The target was an antibiotic biosynthesis monooxygenase from Cyanophyceae, or possibly one domain of it. Its site combined helical surface with a largely nonpolar loop, bordered by charged residues.

Target sequence: MIERRWHGKVPQHLSEKFFHYLVDTGVRETIQLPGNLGARVLKNEKDEWVHFVLVTFWRSMEDITAFAGQDLSKAVLYPEDEKYELVPDLHVEHYEVVEDFQPGVET

Starting 89-residue minibinder: MLPLSVAEQRYIRLAVKRYRDYRSGLGSEAERREDRELFLKAVLFFYDREGEELPEELRNEEKADAIFDVFSAFLRENHPEYYEKYVNQ

Predicted structure:
């Protein structure tokens, strides 16, 4: 399982509108694709900024190429992002989930 | 021809929509200027994904008609099925 992480920040007063926009774009477009295993939106408010992390989960790197194309490290940005004064990361990180540990699992 | 990614296909749809909205003449001057700006951004995002470049002299939203001619010609030549699907409607 592969975890793809994108980060961006918006001004606090635009954060609710941006969250709904992020759901309508990044989340909705990914969770409908074959090989997607889900999505999670994280947020951290710091000073006048709200930081968002879109985490998407995938069976393989090949499944991600159907969404993002061959250059997987490039963020998939939306032309309307600037309406929210978004400061986006232009690149994303991928992590292999080596092992998943749950509470009550014997060590 | 390689299938276009979801992201690339979205950029085509957005570019065509914004250019057509601009050409409709129905919006305010501010709205039509925004349409040209978003059109250019969508085209630039598409070219970046393709590993190609829009000619530098066309990287100005005031040249929207010339940009659309180059963009649609690129699609017709390199991605004819997506040209038919999104542009030739």
């Amino acid at each position: 399982m592969i975890e793809r992480r994108w980060h961006g920040k918006v001004p606090q007063h635009l954060s609710e509108k941006f969250f709904h926009y992020l759901v309508d774009t990044g989340v909705r477009e990914t969770i409908q694709l074959p090989g997607n295993l889900g999505a999670r939106v994280l947020k951290n408010e710091k000073d006048e900024w709200v930081h968002f992390v879109l985490v998407t989960f995938w069976r393989s790197m090949e499944d991600i190429t159907a969404f993002a194309g061959q250059d997987l490290s490039k963020a998939v940005l939306y032309p309307e992002d600037e309406k929210y004064e978004l400061v986006p990361d232009l690149h994303v990180e991928h992590y292999e989930v080596v092992e998943d540990f749950q509470p009550g699992v014997e060590t | 021809m390689l299938p276009l990614s979801v992201a690339e296909q979205r950029y085509i749809r957005l570019a065509v929509k914004r250019y057509r909205d601009y050409r409709s003449g129905l919006g305010s001057e501010a709205e039509r200027r925004e349409d040209r700006e978003l059109f250019l951004k969508a085209v630039l995002f598409f070219y970046d994904r393709e590993g190609e470049e829009l000619p530098e002299e066309l990287r100005n939203e005031e040249k929207a008609d010339a940009i659309f001619d180059v963009f649609s010609a690129f699609l017709r030549e390199n991605h004819p099925e997506y040209y038919e699907k999104y542009v030739n409607q």

The target loop around V76, L77, Y78 and P79 met the binder's first two helices, with target E29, K74, E80, E82 and K83 providing charges. All structures and outcomes here were computed predictions rather than measurements, and real binding may differ. Each mutant was made from, and compared with, the best design so far, called the template. Mutated positions always belong to the binder.

The first mutant changed D to Q at position 48, in helix 2, where the aspartate formed a salt bridge with target K74. With this mutation, the binder was predicted to bind less tightly, and the template stayed as it was. The mutant could not be placed reliably on the target. Glutamine can hydrogen bond but has no charge, so the lost attraction to the lysine was a plausible cause.

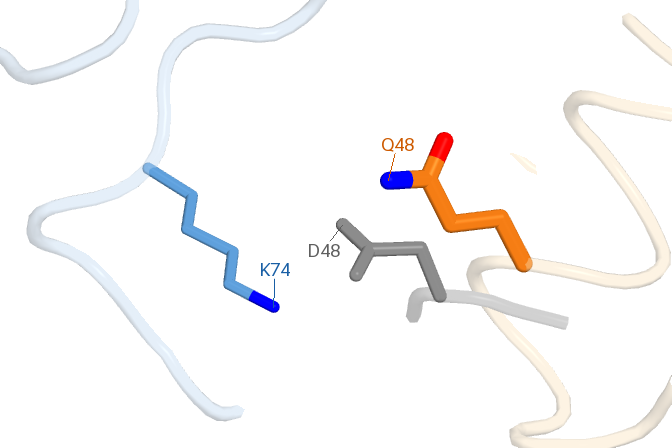
D to Q at position 48 beside target K74, with the old side chain gray, the new one orange and the target's residues blue. Only one of the repeated predictions is pictured each time, with dashes for its possible hydrogen bonds; the description keeps to bonds found in a majority of the models.

Next came D to T at position 48, replacing the same partner of target K74. In this variant, the modelled interaction was weakened, and the mutation was dropped. Its placement was also uncertain. With a short neutral residue faring like a longer one, charge seemed more important here than length.

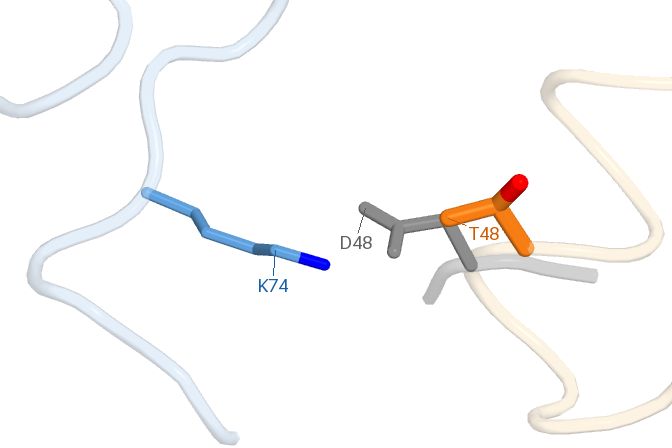
D to T at position 48 beside target K74.

Three mutations in helix 2 were then combined: E to Y at position 34, F to W at position 45 and R to Q at position 49. E34 had paired with target K83, F45 had rested against target L77, Y78 and P79, and R49 had hydrogen bonded to the backbone of target A68 and A75. The variant was predicted to be affinity-lowering and was not kept. No dependable binding geometry emerged. Lost charges or crowding by the larger ring could each have contributed.

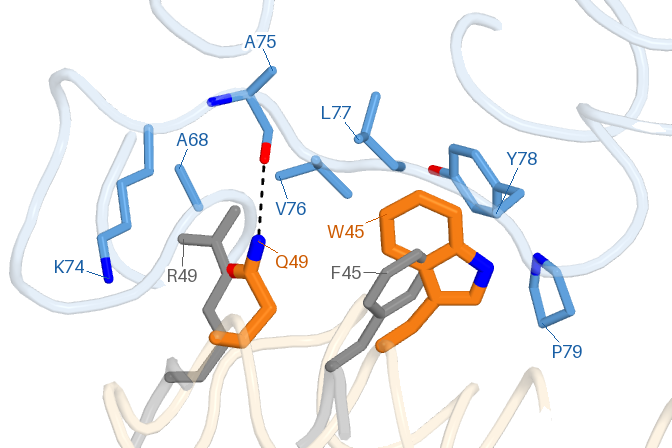
R to Q at position 49 and F to W at position 45, with target A68 and K74 through P79.

Another mutant combined Y to W at position 11, L to I at position 38 and K to M at position 41. Y11, in helix 1, had touched target L77 and hydrogen bonded to its backbone. In helix 2, L38 had contacted target P79 and E80, while K41 lay against target P79 and paired with target E82. With these mutations, the binder was expected to bind less tightly, so the template stood. Its position on the target was unresolved. Losing the tyrosine hydroxyl may have mattered, though that change was not isolated.

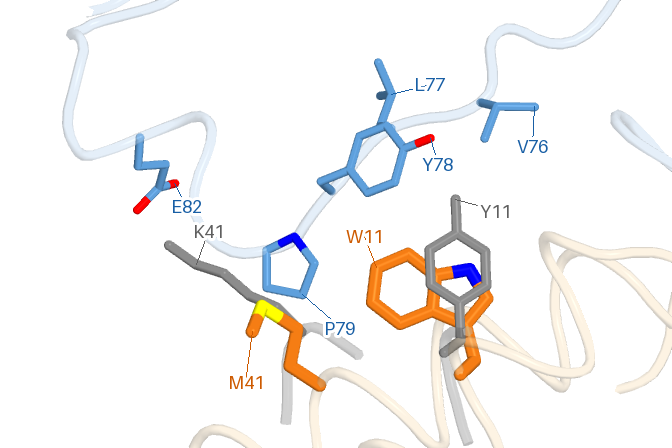
Y to W at position 11 and K to M at position 41, with target V76 through P79 and E82.

The mutation E to D at position 50 shortened a helix 2 residue that had no consistent contact with the target. In this variant, the predicted interaction was greatly strengthened, and it became the template. D50 made no consistent contact either. Elsewhere, binder S5 settled against target A68, binder V6 gained a backbone hydrogen bond with target F67, and binder R10 gained a hydrogen bond to the backbone of target E29 while losing its packing against target Y78. The effect was presumably indirect, and the contacts did not explain how it arose.

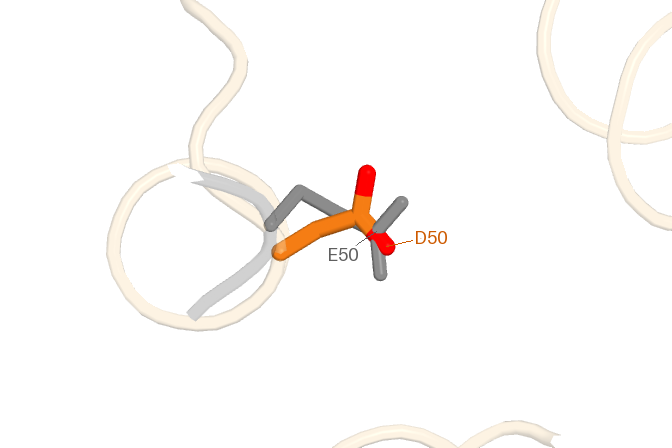
E to D at position 50, with no target residue near enough to be drawn.

The new template was given R to K at position 49. In it, the arginine hydrogen bonded to the backbone of target A68, K74 and A75 and leaned on target K74 and V76. The variant was predicted to be strongly affinity-lowering and was discarded. No reliable complex was obtained. Lysine preserves the charge, so the likely requirement was arginine's broad guanidinium group, which can reach several backbone carbonyls at once.

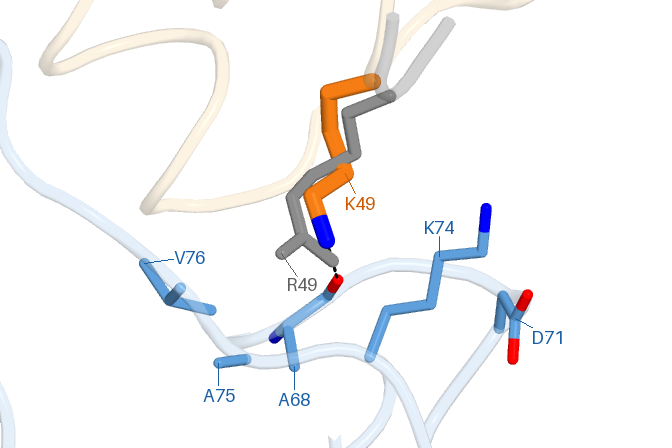
R to K at position 49, with target A68, D71, K74, A75 and V76.

The mutation F to M at position 45 replaced the ring lying on target L77, Y78 and P79. With methionine, the binder was predicted to bind less tightly, and phenylalanine was retained. M45 touched the same residues, but binder S5 left target A68, and binder R10 traded hydrogen bonds with target T30 and the E29 backbone for packing against target Y78. A flat, rigid ring probably supported this loop better than a flexible chain.

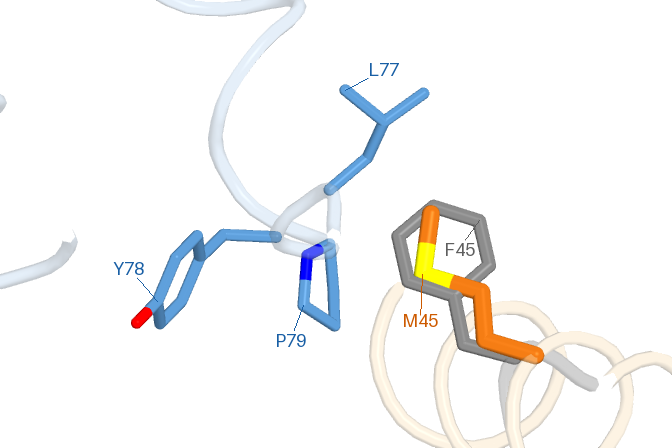
F to M at position 45, with target L77, Y78 and P79.

The next mutant carried R to Q at position 10, R to K at position 13 and E to Q at position 34. Both arginines, in helix 1, had formed salt bridges with target E29, and R10 had also hydrogen bonded to target T30, Y78 and the E29 backbone. E34 had sat near the like charge of target E80. In this variant, the computed interaction was weakened, and the template was unchanged. Q10 still touched and hydrogen bonded to target E29, but K13 and Q34 had no lasting contacts. Losing the arginine network probably outweighed any relief of repulsion.

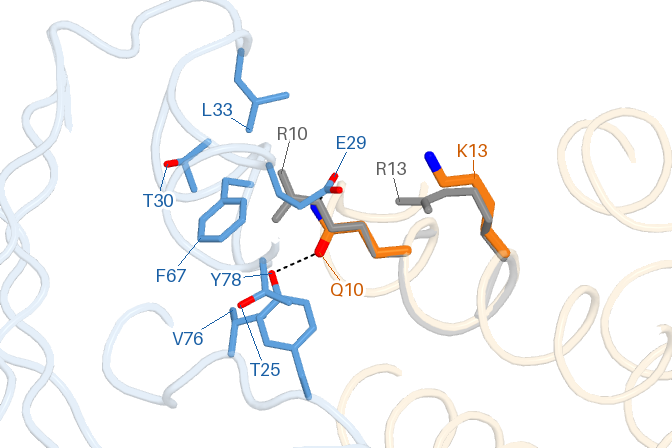
R to Q at position 10 and R to K at position 13, with target residues including E29, T30 and Y78.

The mutation K to Y at position 41 replaced the lysine that lay along target P79 and paired with target E82. The variant was predicted to be strongly affinity-lowering and was set aside. It could not be docked with confidence. The bulky ring may have fitted poorly beside the proline, although this mutant alone could not separate that from the loss of charge.

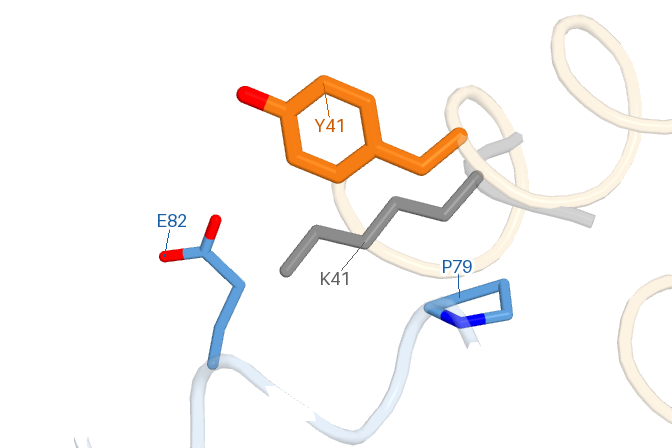
K to Y at position 41, with target P79 and E82.

A further mutant combined A to L at position 7, R to Q at position 10 and L to M at position 38. A7, in helix 1, had touched target V76 and shared a backbone hydrogen bond with target F67. R10 had engaged target E29, T30 and Y78, and L38 had covered target P79 and E80. With these mutations, the binder was expected to bind much less tightly, and none was adopted. L7 added contact with target A68 and M38 kept the same partners, but Q10 held only a hydrogen bond to target E29. Binder Y11 also lost its packing against target L77. The missing arginine, or leucine crowding a close backbone approach, could have been responsible.

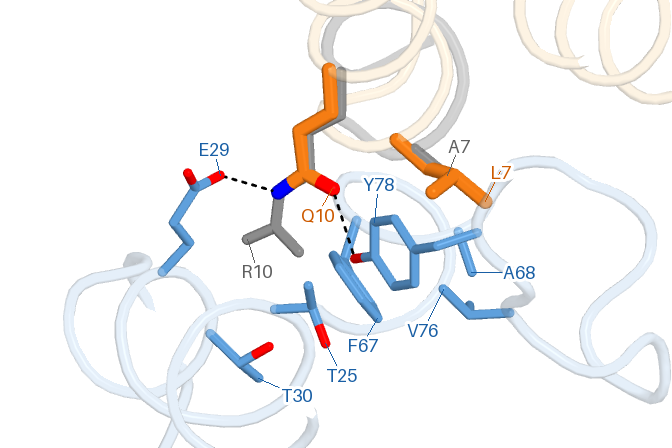
R to Q at position 10 and A to L at position 7, with target residues including E29, F67, A68 and V76.

Then R to I at position 18, K to E at position 41 and R to W at position 49 were made together. R18, in helix 1, had paired with target E80, K41 with target E82, and R49 had gripped the backbone of target A68, K74 and A75. In this variant, the modelled interaction was greatly weakened, leaving the template in place. No trustworthy arrangement was found. Removing these positive charges and putting an acid near target E82 probably suited the acidic site poorly, but the individual effects were unknown.

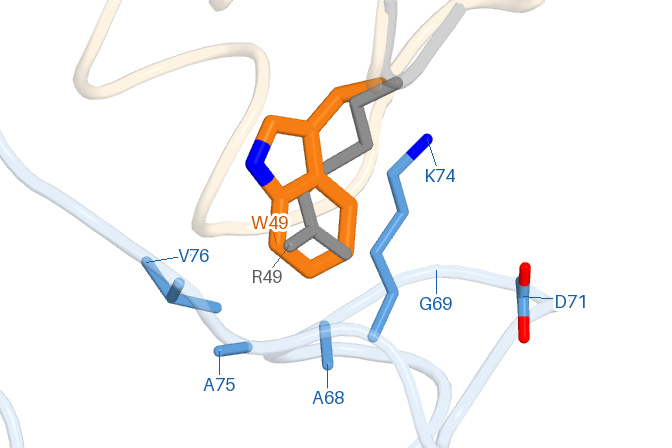
R to W at position 49, laid onto the earlier design's pose, with target residues including A68, K74 and A75.

The mutation R to L at position 13 replaced one of the binder's salt bridge partners for target E29. The variant was predicted to be strongly affinity-lowering and was not carried forward. Its binding mode was uncertain. Leucine offers a carboxylate neither charge nor hydrogen bonds, and R10 apparently could not compensate.

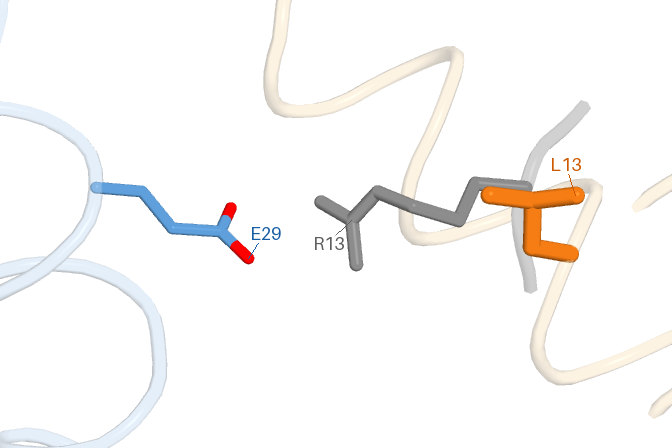
R to L at position 13 beside target E29.

The mutation K to T at position 41 returned to the residue contacting target P79 and E82. With threonine, the binder was predicted to bind about as tightly, and the template kept its lysine. T41 still touched target P79, while the salt bridge disappeared, as did the hydrogen bond from binder R10 to target T30. The charge therefore seemed dispensable, pointing to bulk as the likelier problem with tyrosine.

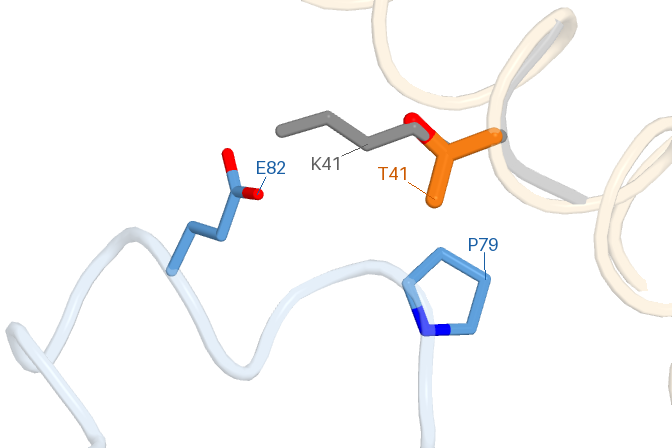
K to T at position 41, with target P79 and E82.

The mutation S to A at position 5 altered a residue in the loop before helix 1 that rested on target A68. In this variant, the predicted interaction was strengthened, and it became the template. A5 only grazed target T65 through G69, and binder R10 and D48 each lost some contact, with target E29 and K74 respectively. These contacts did not account for the gain.

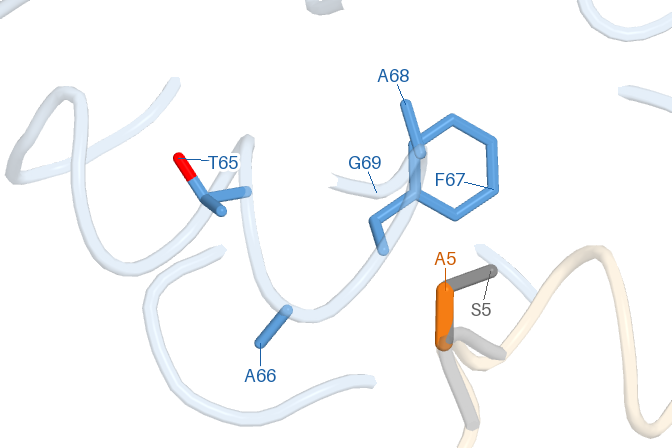
S to A at position 5, with target T65 through G69.

This template received R to E at position 18, reversing the charge that paired with target E80. The variant was predicted to be strongly affinity-lowering and was dropped. E18 now lay close to target E80, and binder R10 lost its hydrogen bond to target T30. Exchanging attraction for repulsion was the likely cause.

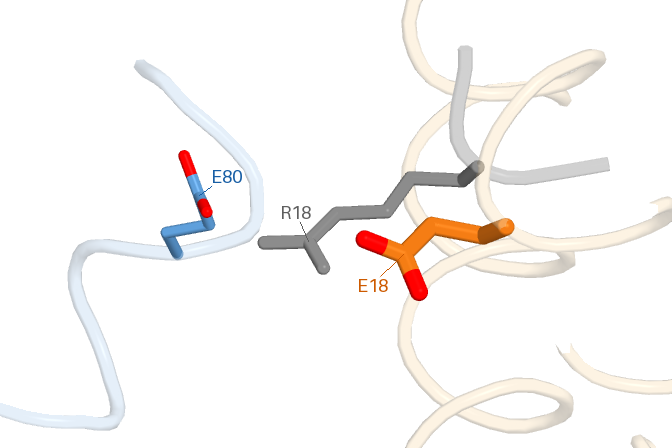
R to E at position 18 beside target E80.

Another mutant combined Y to R at position 11, D to F at position 48 and R to H at position 49. Y11 had engaged target L77, D48 had paired with target K74, and R49 had touched that lysine and bonded to the backbone of target A68 and A75. With these mutations, the binder was expected to bind much less tightly, and the template stood. R11 kept the backbone hydrogen bond to target L77 but leaned on target Y78. F48 hardly reached target K74, and H49 bonded only to target A75. Binder R10 left target T30 and Y78 for target D24 and T25. The weaker hold on the loop may have let the binder shift.

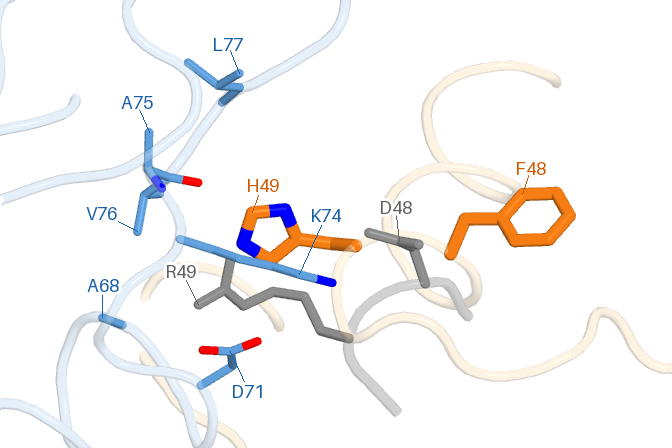
R to H at position 49 and D to F at position 48, with target residues including A68, K74 and A75.

The mutations A to S at position 5, D to E at position 21 and L to K at position 26 were made together. A5 had brushed target T65 through G69, while D21 in helix 1 and L26 in the following loop had no regular target contact. In this variant, the computed interaction was strengthened, and it became the template. The restored serine brushed the same residues, and E21 and K26 stayed out of the interface. The contacts offered no explanation, and no single mutation could be credited.

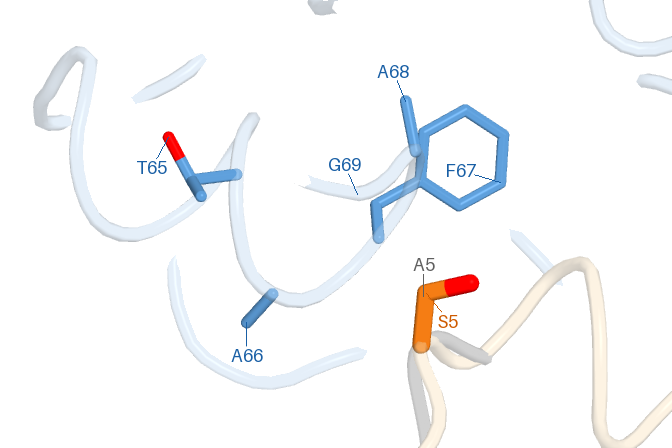
A to S at position 5, with target T65 through G69.

That template was the best design overall, with a confidently modelled interface and much better predicted binding than the start. It differed from the start by D to E at position 21, L to K at position 26 and E to D at position 50, none of which made consistent contact with the target.

Final sequence: MLPLSVAEQRYIRLAVKRYREYRSGKGSEAERREDRELFLKAVLFFYDRDGEELPEELRNEEKADAIFDVFSAFLRENHPEYYEKYVNQ

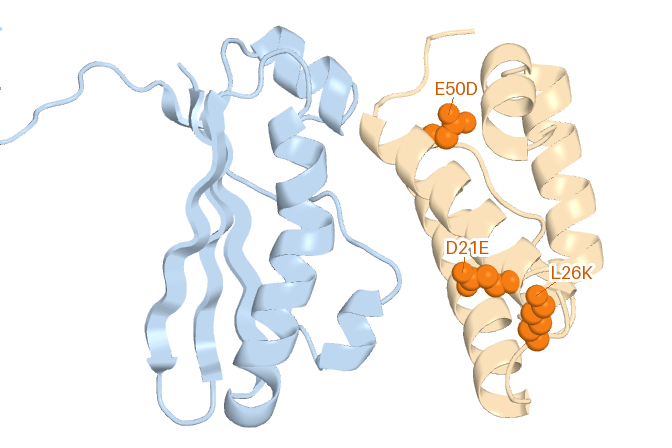
The whole final complex, with the target pale blue, the binder pale orange and side chains that differ from the start as orange spheres.

Overall, the predictions favored a nonpolar center surrounded by matched charges. Binder F45 supplied an aromatic ring for target L77, Y78 and P79, supported by binder Y11 and L38, while the small binder residues V6 and A7 bonded backbone to backbone around target F67. Arginines were favored at binder positions 10 and 13 for target E29, at 18 for target E80, and at 49 for the loop backbone, with aspartate at 48 for target K74. The evidence for positions 7, 10, 11 and 38 came only from combined mutations, and position 6 was never varied.

The predictions argued against neutral residues at binder position 48, lysine at 49, methionine at 45, leucine at 13 and an acid at 18. Position 41 tolerated lysine or the smaller threonine, but not bulky tyrosine. The predicted gains came from keeping the main contacts and varying residues at the edge of the interface or outside it.